Substitutions in an antibody against a DUF6455 protein

The target is a DUF6455 domain-containing protein from Rhodobacterales, possibly a single domain of it: MFKKTELHADLVNAMADKAGVDIGQEILSGHLGASALRGAVMLCTHCSHVGECQGHLRDGPQGVVPDYCLNKQMFETLKG

The starting antibody Fv, numbered sequentially along its heavy (H:) and light (L:) chains, is: VH: QVQLKESGPGLVQPSQTLSLTCTVSGFSLTSSRVNWVRQATGRGLEWMGGVYSFGLPRYNSALKSRLTITRDTSKSQVFLKMHSLQSEDTATYYCARDASVLLFFFYYMGAWGQGTTVTVSS VL: DIQMTQSPASLSASLGETVTIECRASEDIILRLAWYQQKPGKSPQLLIYNANNLETGVPSRFSGSGSGTQYSLKINSLQSEDVASYFCQHSGRRSYTFGGGTKLELK

The predicted pose of the binder on its target:
């Protein structure tokens, strides 16, 4: 359980960076709460596209969150 | 018990490529981030880069052009290669594991290797 | 690009004294700060995380405080085993940044 959560926290963190979202800054500004972040990580643990996600994080275009990402709406909201 | 150990050459000539290995035990590379940090004698610490638990590397922008971090999860090893060594690269090189924290986004290096000293000298 | 400015660079103090080491960030880092202790000839070890939480096994005479851009490490009742260099570290989005360090010695 903890191993899976740590992987998915890394995926959420890396996707935020790919999308141009500073999670720490969004918490500081009050735009994002700690429970919402835990929820985002937990949601990511149910994703069936981990391989595609990793490929996108490595080689995909900057500023783009894939349509399959369960957290896409969260990232799009925080971008703009 | 979590352990990290650095290994590699102690003496390297200028312009050559440094190759270091971090061998870990007590945890899986697929569930933890590992970083490389260096320290010139009597100087501060410099984060060089690291690798996410899923294998994507991150680099200090000042070193990125000559630095490659890779790993072999089946051997529990993380590798550092740095090209075009200069005398300023003389340092003790550490690998360190990020500690897991409540918010997942605030990372601190909770376990460190003993370090390996590399001297760049002709 | 967050810069961490640590002061003083070196410090001499007597056993039993209280010492304070300062770390200033170039912008608000919202407690995303750690303190490390490096004893002579040894690797760094984590002392404090999230600005004010003691790592397991760290004596209670160590404490961290601060917010925004200004953070402090305090050592109450200095012991001989506290002779070390101390570093603050910020965890940024893409990178980790260390302060320049403070070398603590006994008088």
């Amino acid at each position: 359980m903890f191993k899976k959560t740590e992987l998915h926290a890394d995926l959420v963190n890396a996707m935020a960076d790919k999308a141009g979202v500073d999670i720490g800054q969004e918490i500081l500004s009050g735009h994002l709460g700690a429970s919402a972040l835990r929820g985002a990580v937990m949601l990511c643990t149910h994703c069936s596209h981990v391989g595609e996600c990793q490929g996108h994080l490595r080689d995909g275009p900057q500023g783009v969150v894939p349509d399959y990402c369960l957290n896409k709406q969260m990232f799009e909201t925080l971008k703009g | 018990q979590v352990q990290l150990k650095e290994s590699g050459p102690g003496l390297v000539q200028p312009s050559q490529t440094l190759s270091l290995t971090c061998t870990v035990s007590g945890f899986s590379l697929t569930s933890s981030r590992v970083n490389w940090v260096r320290q010139a004698t009597g100087r501060g610490l410099e984060w060089m880069g690291g690798v996410y638990s899923f294998g994507l590397p991150r680099y200090n922008s000042a070193l990125k052009s000559r630095l490659t971090i890779t790993r072999d999860t089946s051997k529990s090893q993380v590798f550092l290669k740095m090209h075009s060594l200069q005398s300023e690269d003389t340092a003790t090189y550490y690998c360190a594991r990020d500690a897991s924290v409540l918010l997942f986004f605030f990372y601190y290096m909770g376990a460190w290797g003993q370090g390996t000293t590399v001297t760049v000298s002709s | 690009d967050i810069q961490m400015t640590q002061s003083p660079a070196s410090l001499s103090a007597s056993l039993g004294e209280t010492v304070t080491i300062e770390c200033r960030a170039s912008e608000d880092i919202i407690l995303r700060l750690a303190w490390y202790q490096q004893k002579p000839g040894k690797s760094p070890q984590l002392l404090i995380y999230n600005a004010n939480n003691l790592e397991t096994g760290v004596p209670s005479r160590f404490s961290g405080s601060g917010s925004g851009t200004q953070y402090s490490l305090k050592i109450n009742s200095l012991q001989s085993e506290d002779v070390a260099s101390y570093f603050c570290q910020h965890s940024g989005r893409r990178s980790y940044t260390f302060g320049g360090g403070t070398k603590l010695e006994l008088k």

All structures and binding outcomes here come from computation rather than experiment.

The first variant carries H:F104L, in CDR-H3, where the phenylalanine packs against Thr5 and Ala9 of the target (whose residues take no prefix). The variant looks like neither a better nor a worse binder than the starting design in the prediction, so the start remains the running best. The leucine only grazes Leu37, while L:Arg32 gains a contact with Leu28, which may offset the loss.

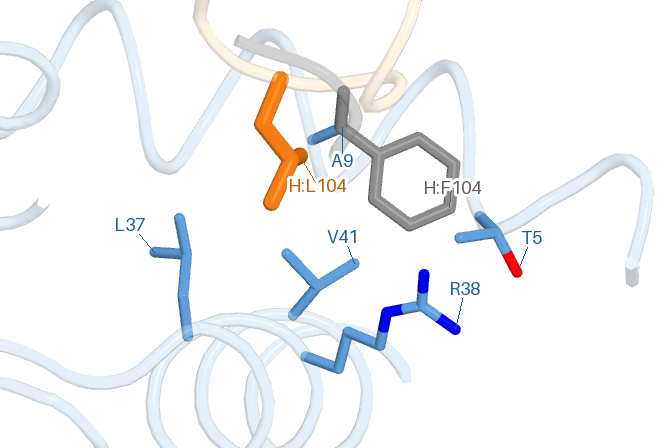
H:F104L near Thr5, Ala9 and Leu37, with the old side chain in gray, the new one in orange and target residues in blue. In every panel, a dashed line is a polar contact in that particular model; only those that persist from model to model count as bonds in the text.

H:L56F replaces a CDR-H2 leucine that rests on Leu57 and Arg58. In this binder, the substitution is predicted to reduce binding, and it is dropped. The phenylalanine reaches Gln54 and Arg58 but no longer Leu57, suggesting that a branched aliphatic side chain fits this patch better than a flat ring.

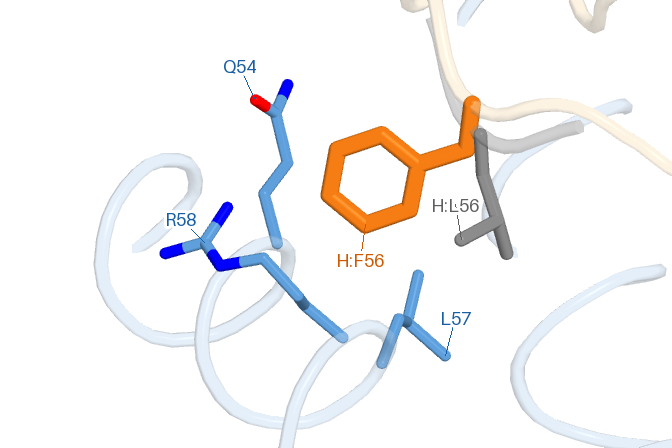
H:L56F beside Gln54, Leu57 and Arg58.

The next variant is H:S53Y+H:F105N+L:I30L. H:Ser53 hydrogen-bonds to Asp10, H:Phe105 packs against Val12, Asn13, Ile23 and Leu37, and L:Ile30 touches Leu28. Under these substitutions, the predicted affinity moves sharply downward, and none is kept. No reliable bound arrangement emerges. Crowding near Asp10 and loss of a hydrophobic contact surface are both plausible, but the three effects cannot be separated.

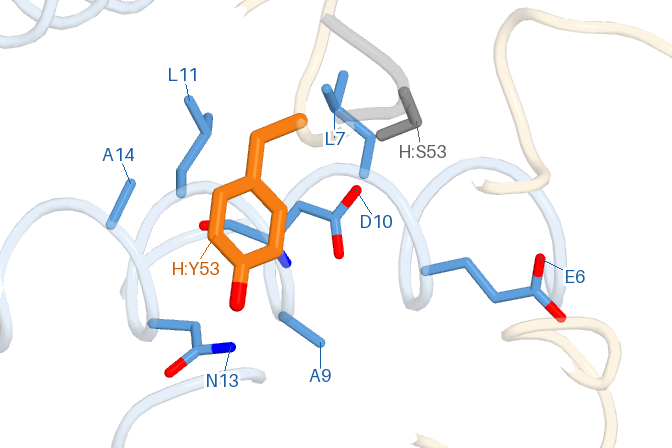
H:S53Y, laid onto the earlier design's pose, near Leu7, Asp10 and Leu11.

H:F105H changes only the CDR-H3 phenylalanine that lies against Val12, Asn13, Ile23 and Leu37. The modelled variant looks about as good a binder as the running best, which stays in place. The more polar histidine holds no lasting contact, but H:Ser31, L:Ile30 and L:Arg32 pick up Glu6, Gln25 and Leu28, respectively, and may compensate.

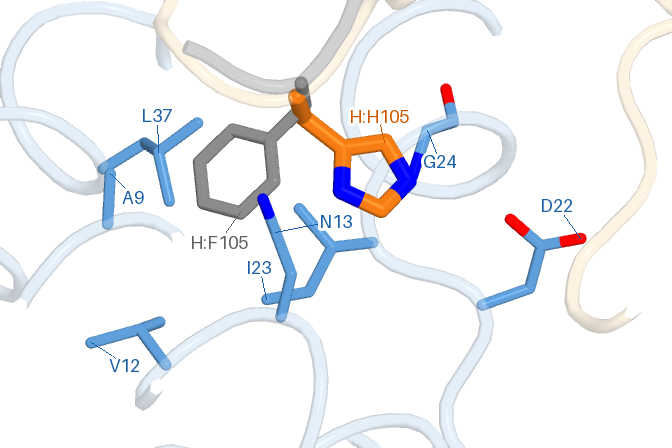
H:F105H with Val12, Asn13, Ile23 and Leu37.

H:S100G removes a CDR-H3 side chain that just brushes Glu6. The substitution is not expected to alter binding appreciably and is not retained. Glycine makes no steady contact, and nearby gains and losses seem to cancel: H:Phe104 gains Asn13 and Leu37, while H:Leu103 loses Ala34 and H:Phe105 loses Ile23.

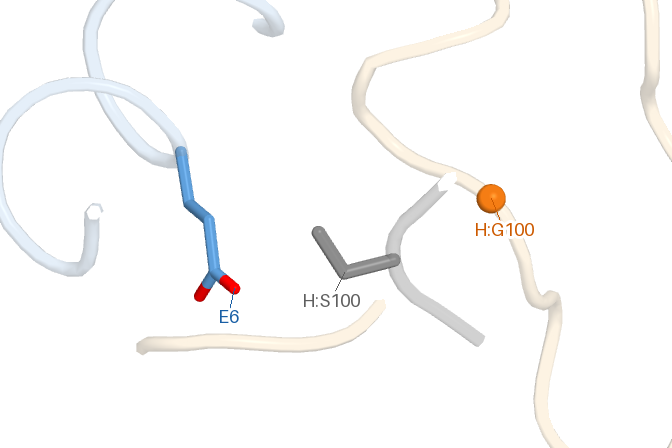
H:S100G near Glu6.

H:S32Y enlarges a CDR-H1 residue that has no stable contact with the target. Under H:S32Y, the computed affinity moves upward, and the variant becomes the running best. The tyrosine makes no stable contact either, but the binder shifts on the target. H:Ser31 now hydrogen-bonds to Lys3 and Glu6, and H:Val101 packs against Glu6, although the Ala34 and Ile23 contacts of H:Leu103 and H:Phe105 are lost. The benefit is probably indirect, with the larger side chain changing how the loops sit.

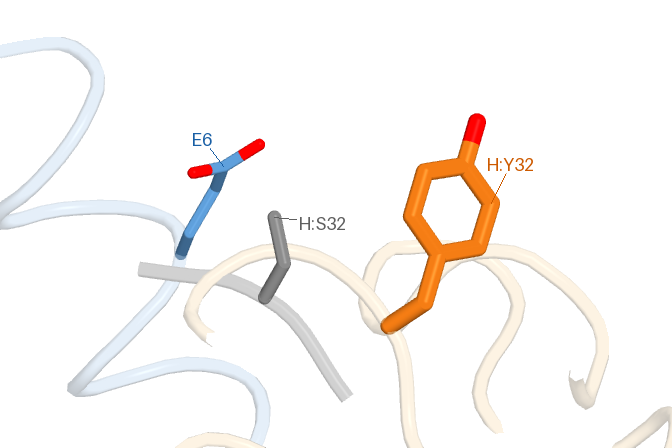
H:S32Y near Glu6.

H:R33M+H:R58Y+H:Y107S alters all three heavy-chain CDRs. H:Arg33 forms a salt bridge with Asp10, H:Arg58 has no persistent contact, and H:Tyr107 hydrogen-bonds to Asn13. The variant looks like a better binder than the running best in the model, and all three substitutions are carried forward. The methionine only skims Asp10 and Asn13, and the other two new residues make no steady contact. Elsewhere, H:Tyr52 gains a hydrogen bond to Asp17 and H:Phe105 packs against Leu37, while the bond from H:Ser31 to Lys3 disappears. No single substitution can be credited, but the salt bridge appears dispensable in this combination.

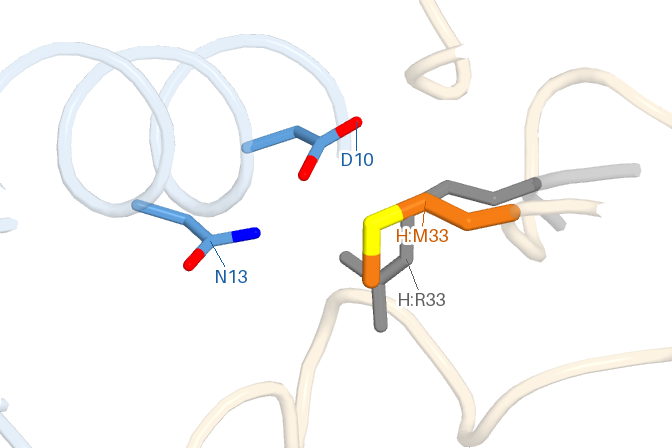
H:R33M beside Asp10 and Asn13.

L:R94H replaces a CDR-L3 arginine that now packs against Gly20. In this binder, it reduces predicted binding and is set aside. The histidine packs against Asp17 and hydrogen-bonds to it, so the contacts alone do not explain the decline. One possibility is that a mostly neutral ring complements the acidic surroundings, Asp17 and Asp22, less well than arginine does.

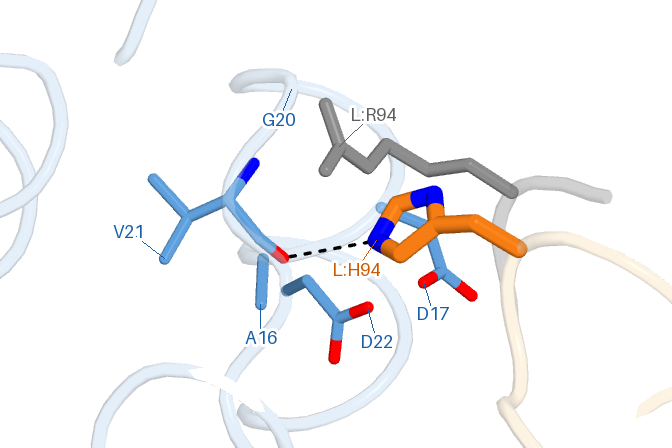
L:R94H with Asp17, Gly20 and Asp22.

H:V101D changes the CDR-H3 valine lying against Glu6 and Asp10. Under this substitution, the modelled affinity falls steeply, so the valine stays. The aspartate finds no lasting partner and the binder shifts, losing hydrogen bonds from H:Ser31 to Glu6 and from the H:Ser53 backbone to Asp10, along with the packing of H:Leu102 on Thr5. Repulsion between the new carboxylate and the two acidic target residues is the likely cause.

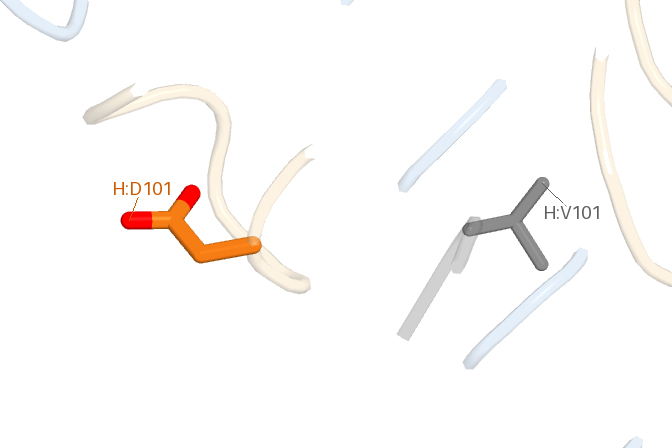
H:V101D, with the old binder laid onto the new pose and no target residue near enough to draw.

In H:T30D+H:D98E+L:R94Y, the original H:Thr30 lightly touches Glu6, H:Asp98 has no steady contact, and L:Arg94 packs against Gly20. The variant is predicted to be a far worse binder than the running best and is discarded. The model cannot place it on the target with confidence. Adding negative charge near Glu6 and removing positive charge near Asp17 could both contribute, though neither is tested alone here.

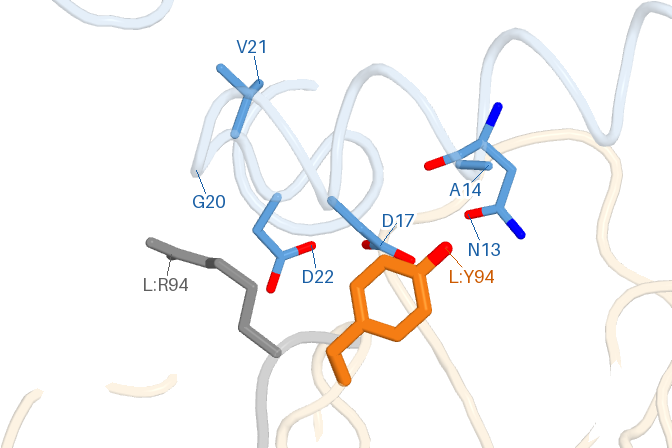
L:R94Y, laid onto the earlier design's pose, near Asp17, Gly20 and Asp22.

H:L56K returns to the leucine that packs against Leu57 and Arg58. This substitution greatly reduces expected binding and is not adopted. No dependable complex is obtained. Lysine would bring a positive charge next to Arg58 and offer Leu57 a poorer hydrophobic partner. Together with H:L56F, this suggests that both shape and nonpolar character matter here.

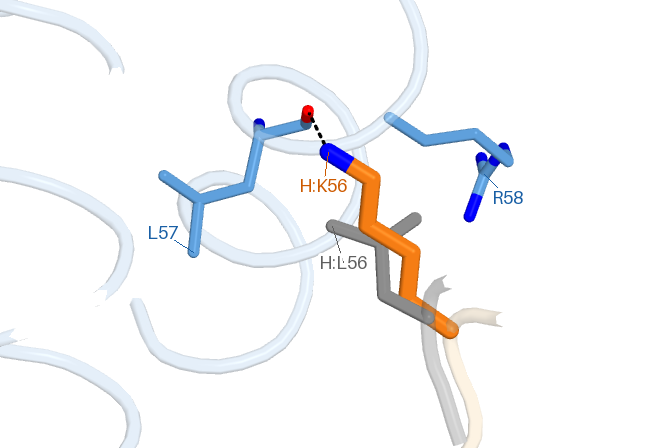
H:L56K beside Leu57 and Arg58.

H:S53A removes the hydroxyl from a CDR-H2 serine that hydrogen-bonds to Asp10 through both side chain and backbone. Under H:S53A, the predicted affinity moves upward, making this the new running best. Alanine keeps the backbone bond, and neighboring H:Phe54 adds a second one to Asp10 while giving up its contact with Leu7. The small side chain may let the loop present its backbone more favorably to the aspartate.

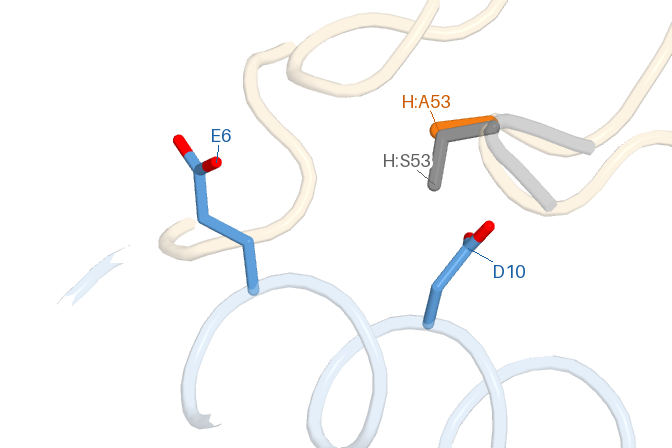
H:S53A with Glu6 and Asp10.

H:F54A truncates that neighbor, which packs against Asp10, Leu11, Ala14, Gln54 and Leu57 in addition to its backbone bond. The variant looks like a much worse binder than the running best in the calculation, and the phenylalanine is retained. Without the ring, the binding arrangement becomes uncertain. The ring probably anchors the loop by bridging two helical stretches of the target, which a methyl group cannot do.

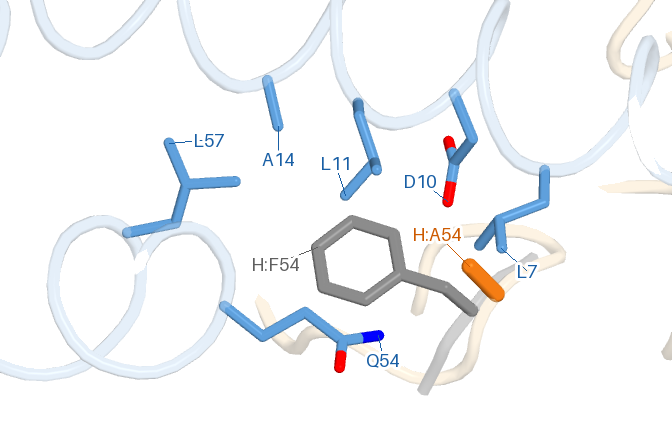
H:F54A among Asp10, Leu11, Ala14, Gln54 and Leu57.

Another variant combines H:Y52F+H:F104Y+L:I30V. H:Tyr52 packs against Asp10 and Ala14 and hydrogen-bonds to Asp17. H:Phe104 now touches Ala9, Asn13, Ile23 and Leu37, and L:Ile30 touches Gln25, Leu28 and Ser29. In this binder, the set is predicted to reduce binding strongly, and it is dropped. H:Phe52 keeps its packing but lacks the hydroxyl for Asp17. H:Tyr104 trades Asn13 and Ile23 for Val41, and the shorter L:Val30 reaches only Gln25. H:Phe106 gains Leu28, evidently without making up the difference, but the share of each substitution is unknown.

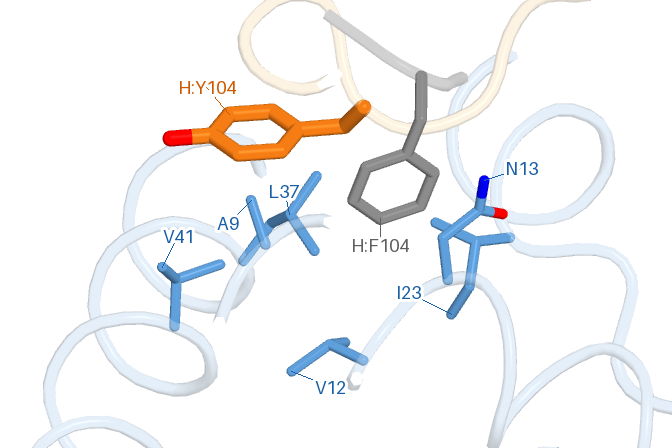
H:F104Y with Ala9, Asn13, Ile23, Leu37 and Val41.

L:R94H is tried again on the current running best, in which the arginine packs against Asp17 and forms a salt bridge with it. Under this substitution, the computed affinity again moves downward, and the arginine is kept. Histidine preserves the packing but offers a hydrogen bond in place of the ion pair. The decline in both backgrounds is consistent with a preference for positive charge here.

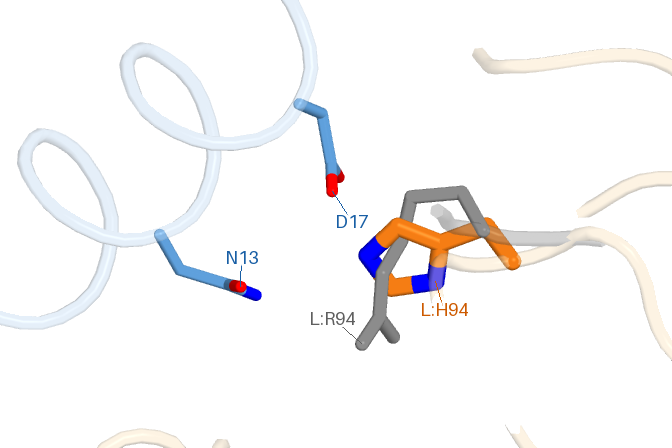
L:R94H beside Asn13 and Asp17.

The best design overall carries H:S32Y+H:R33M+H:S53A+H:R58Y+H:Y107S. It has a confidently modelled interface and is predicted to bind far better than the start. Its sequence is: VH: QVQLKESGPGLVQPSQTLSLTCTVSGFSLTSYMVNWVRQATGRGLEWMGGVYAFGLPYYNSALKSRLTITRDTSKSQVFLKMHSLQSEDTATYYCARDASVLLFFFSYMGAWGQGTTVTVSS VL: DIQMTQSPASLSASLGETVTIECRASEDIILRLAWYQQKPGKSPQLLIYNANNLETGVPSRFSGSGSGTQYSLKINSLQSEDVASYFCQHSGRRSYTFGGGTKLELK

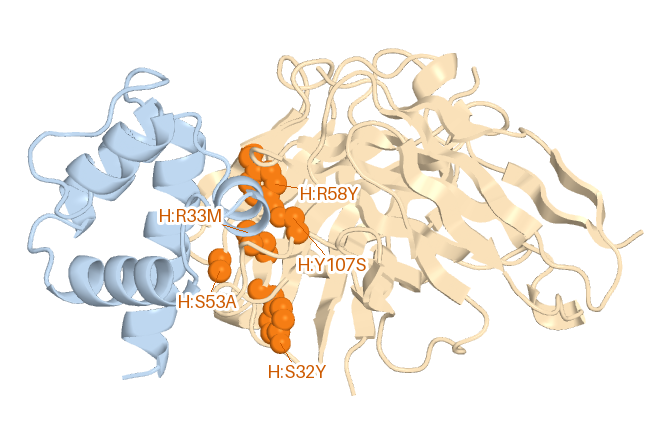
The final complex, with the target in pale blue, the binder in pale orange and side chains that differ from the start as orange spheres.

Against this target, the predictions favor an interface built on CDR-H2: an aromatic ring at H:54 over Leu11, Ala14 and Leu57, leucine at H:56 against Leu57 and Arg58, and a small alanine at H:53, with the backbones of H:53 and H:54 bonding to Asp10. They favor an uncharged residue such as valine at H:101, beside Glu6 and Asp10, arginine at L:94 for Asp17, and tyrosine over serine at H:32, apparently for an indirect effect.

The best model also uses H:Ser31 to bond to Glu6, H:Tyr52 to bond to Asp17, L:Arg32 to pair with Asp22 and L:Ile30 to pack on Leu28, though none is tested alone. H:Phe104 and H:Phe105 cover Ile23 and Leu37, yet in the starting design they tolerate leucine and histidine, respectively. The predictions disfavor negative charge at H:101, lysine or phenylalanine at H:56, histidine at L:94 and removal of the ring at H:54.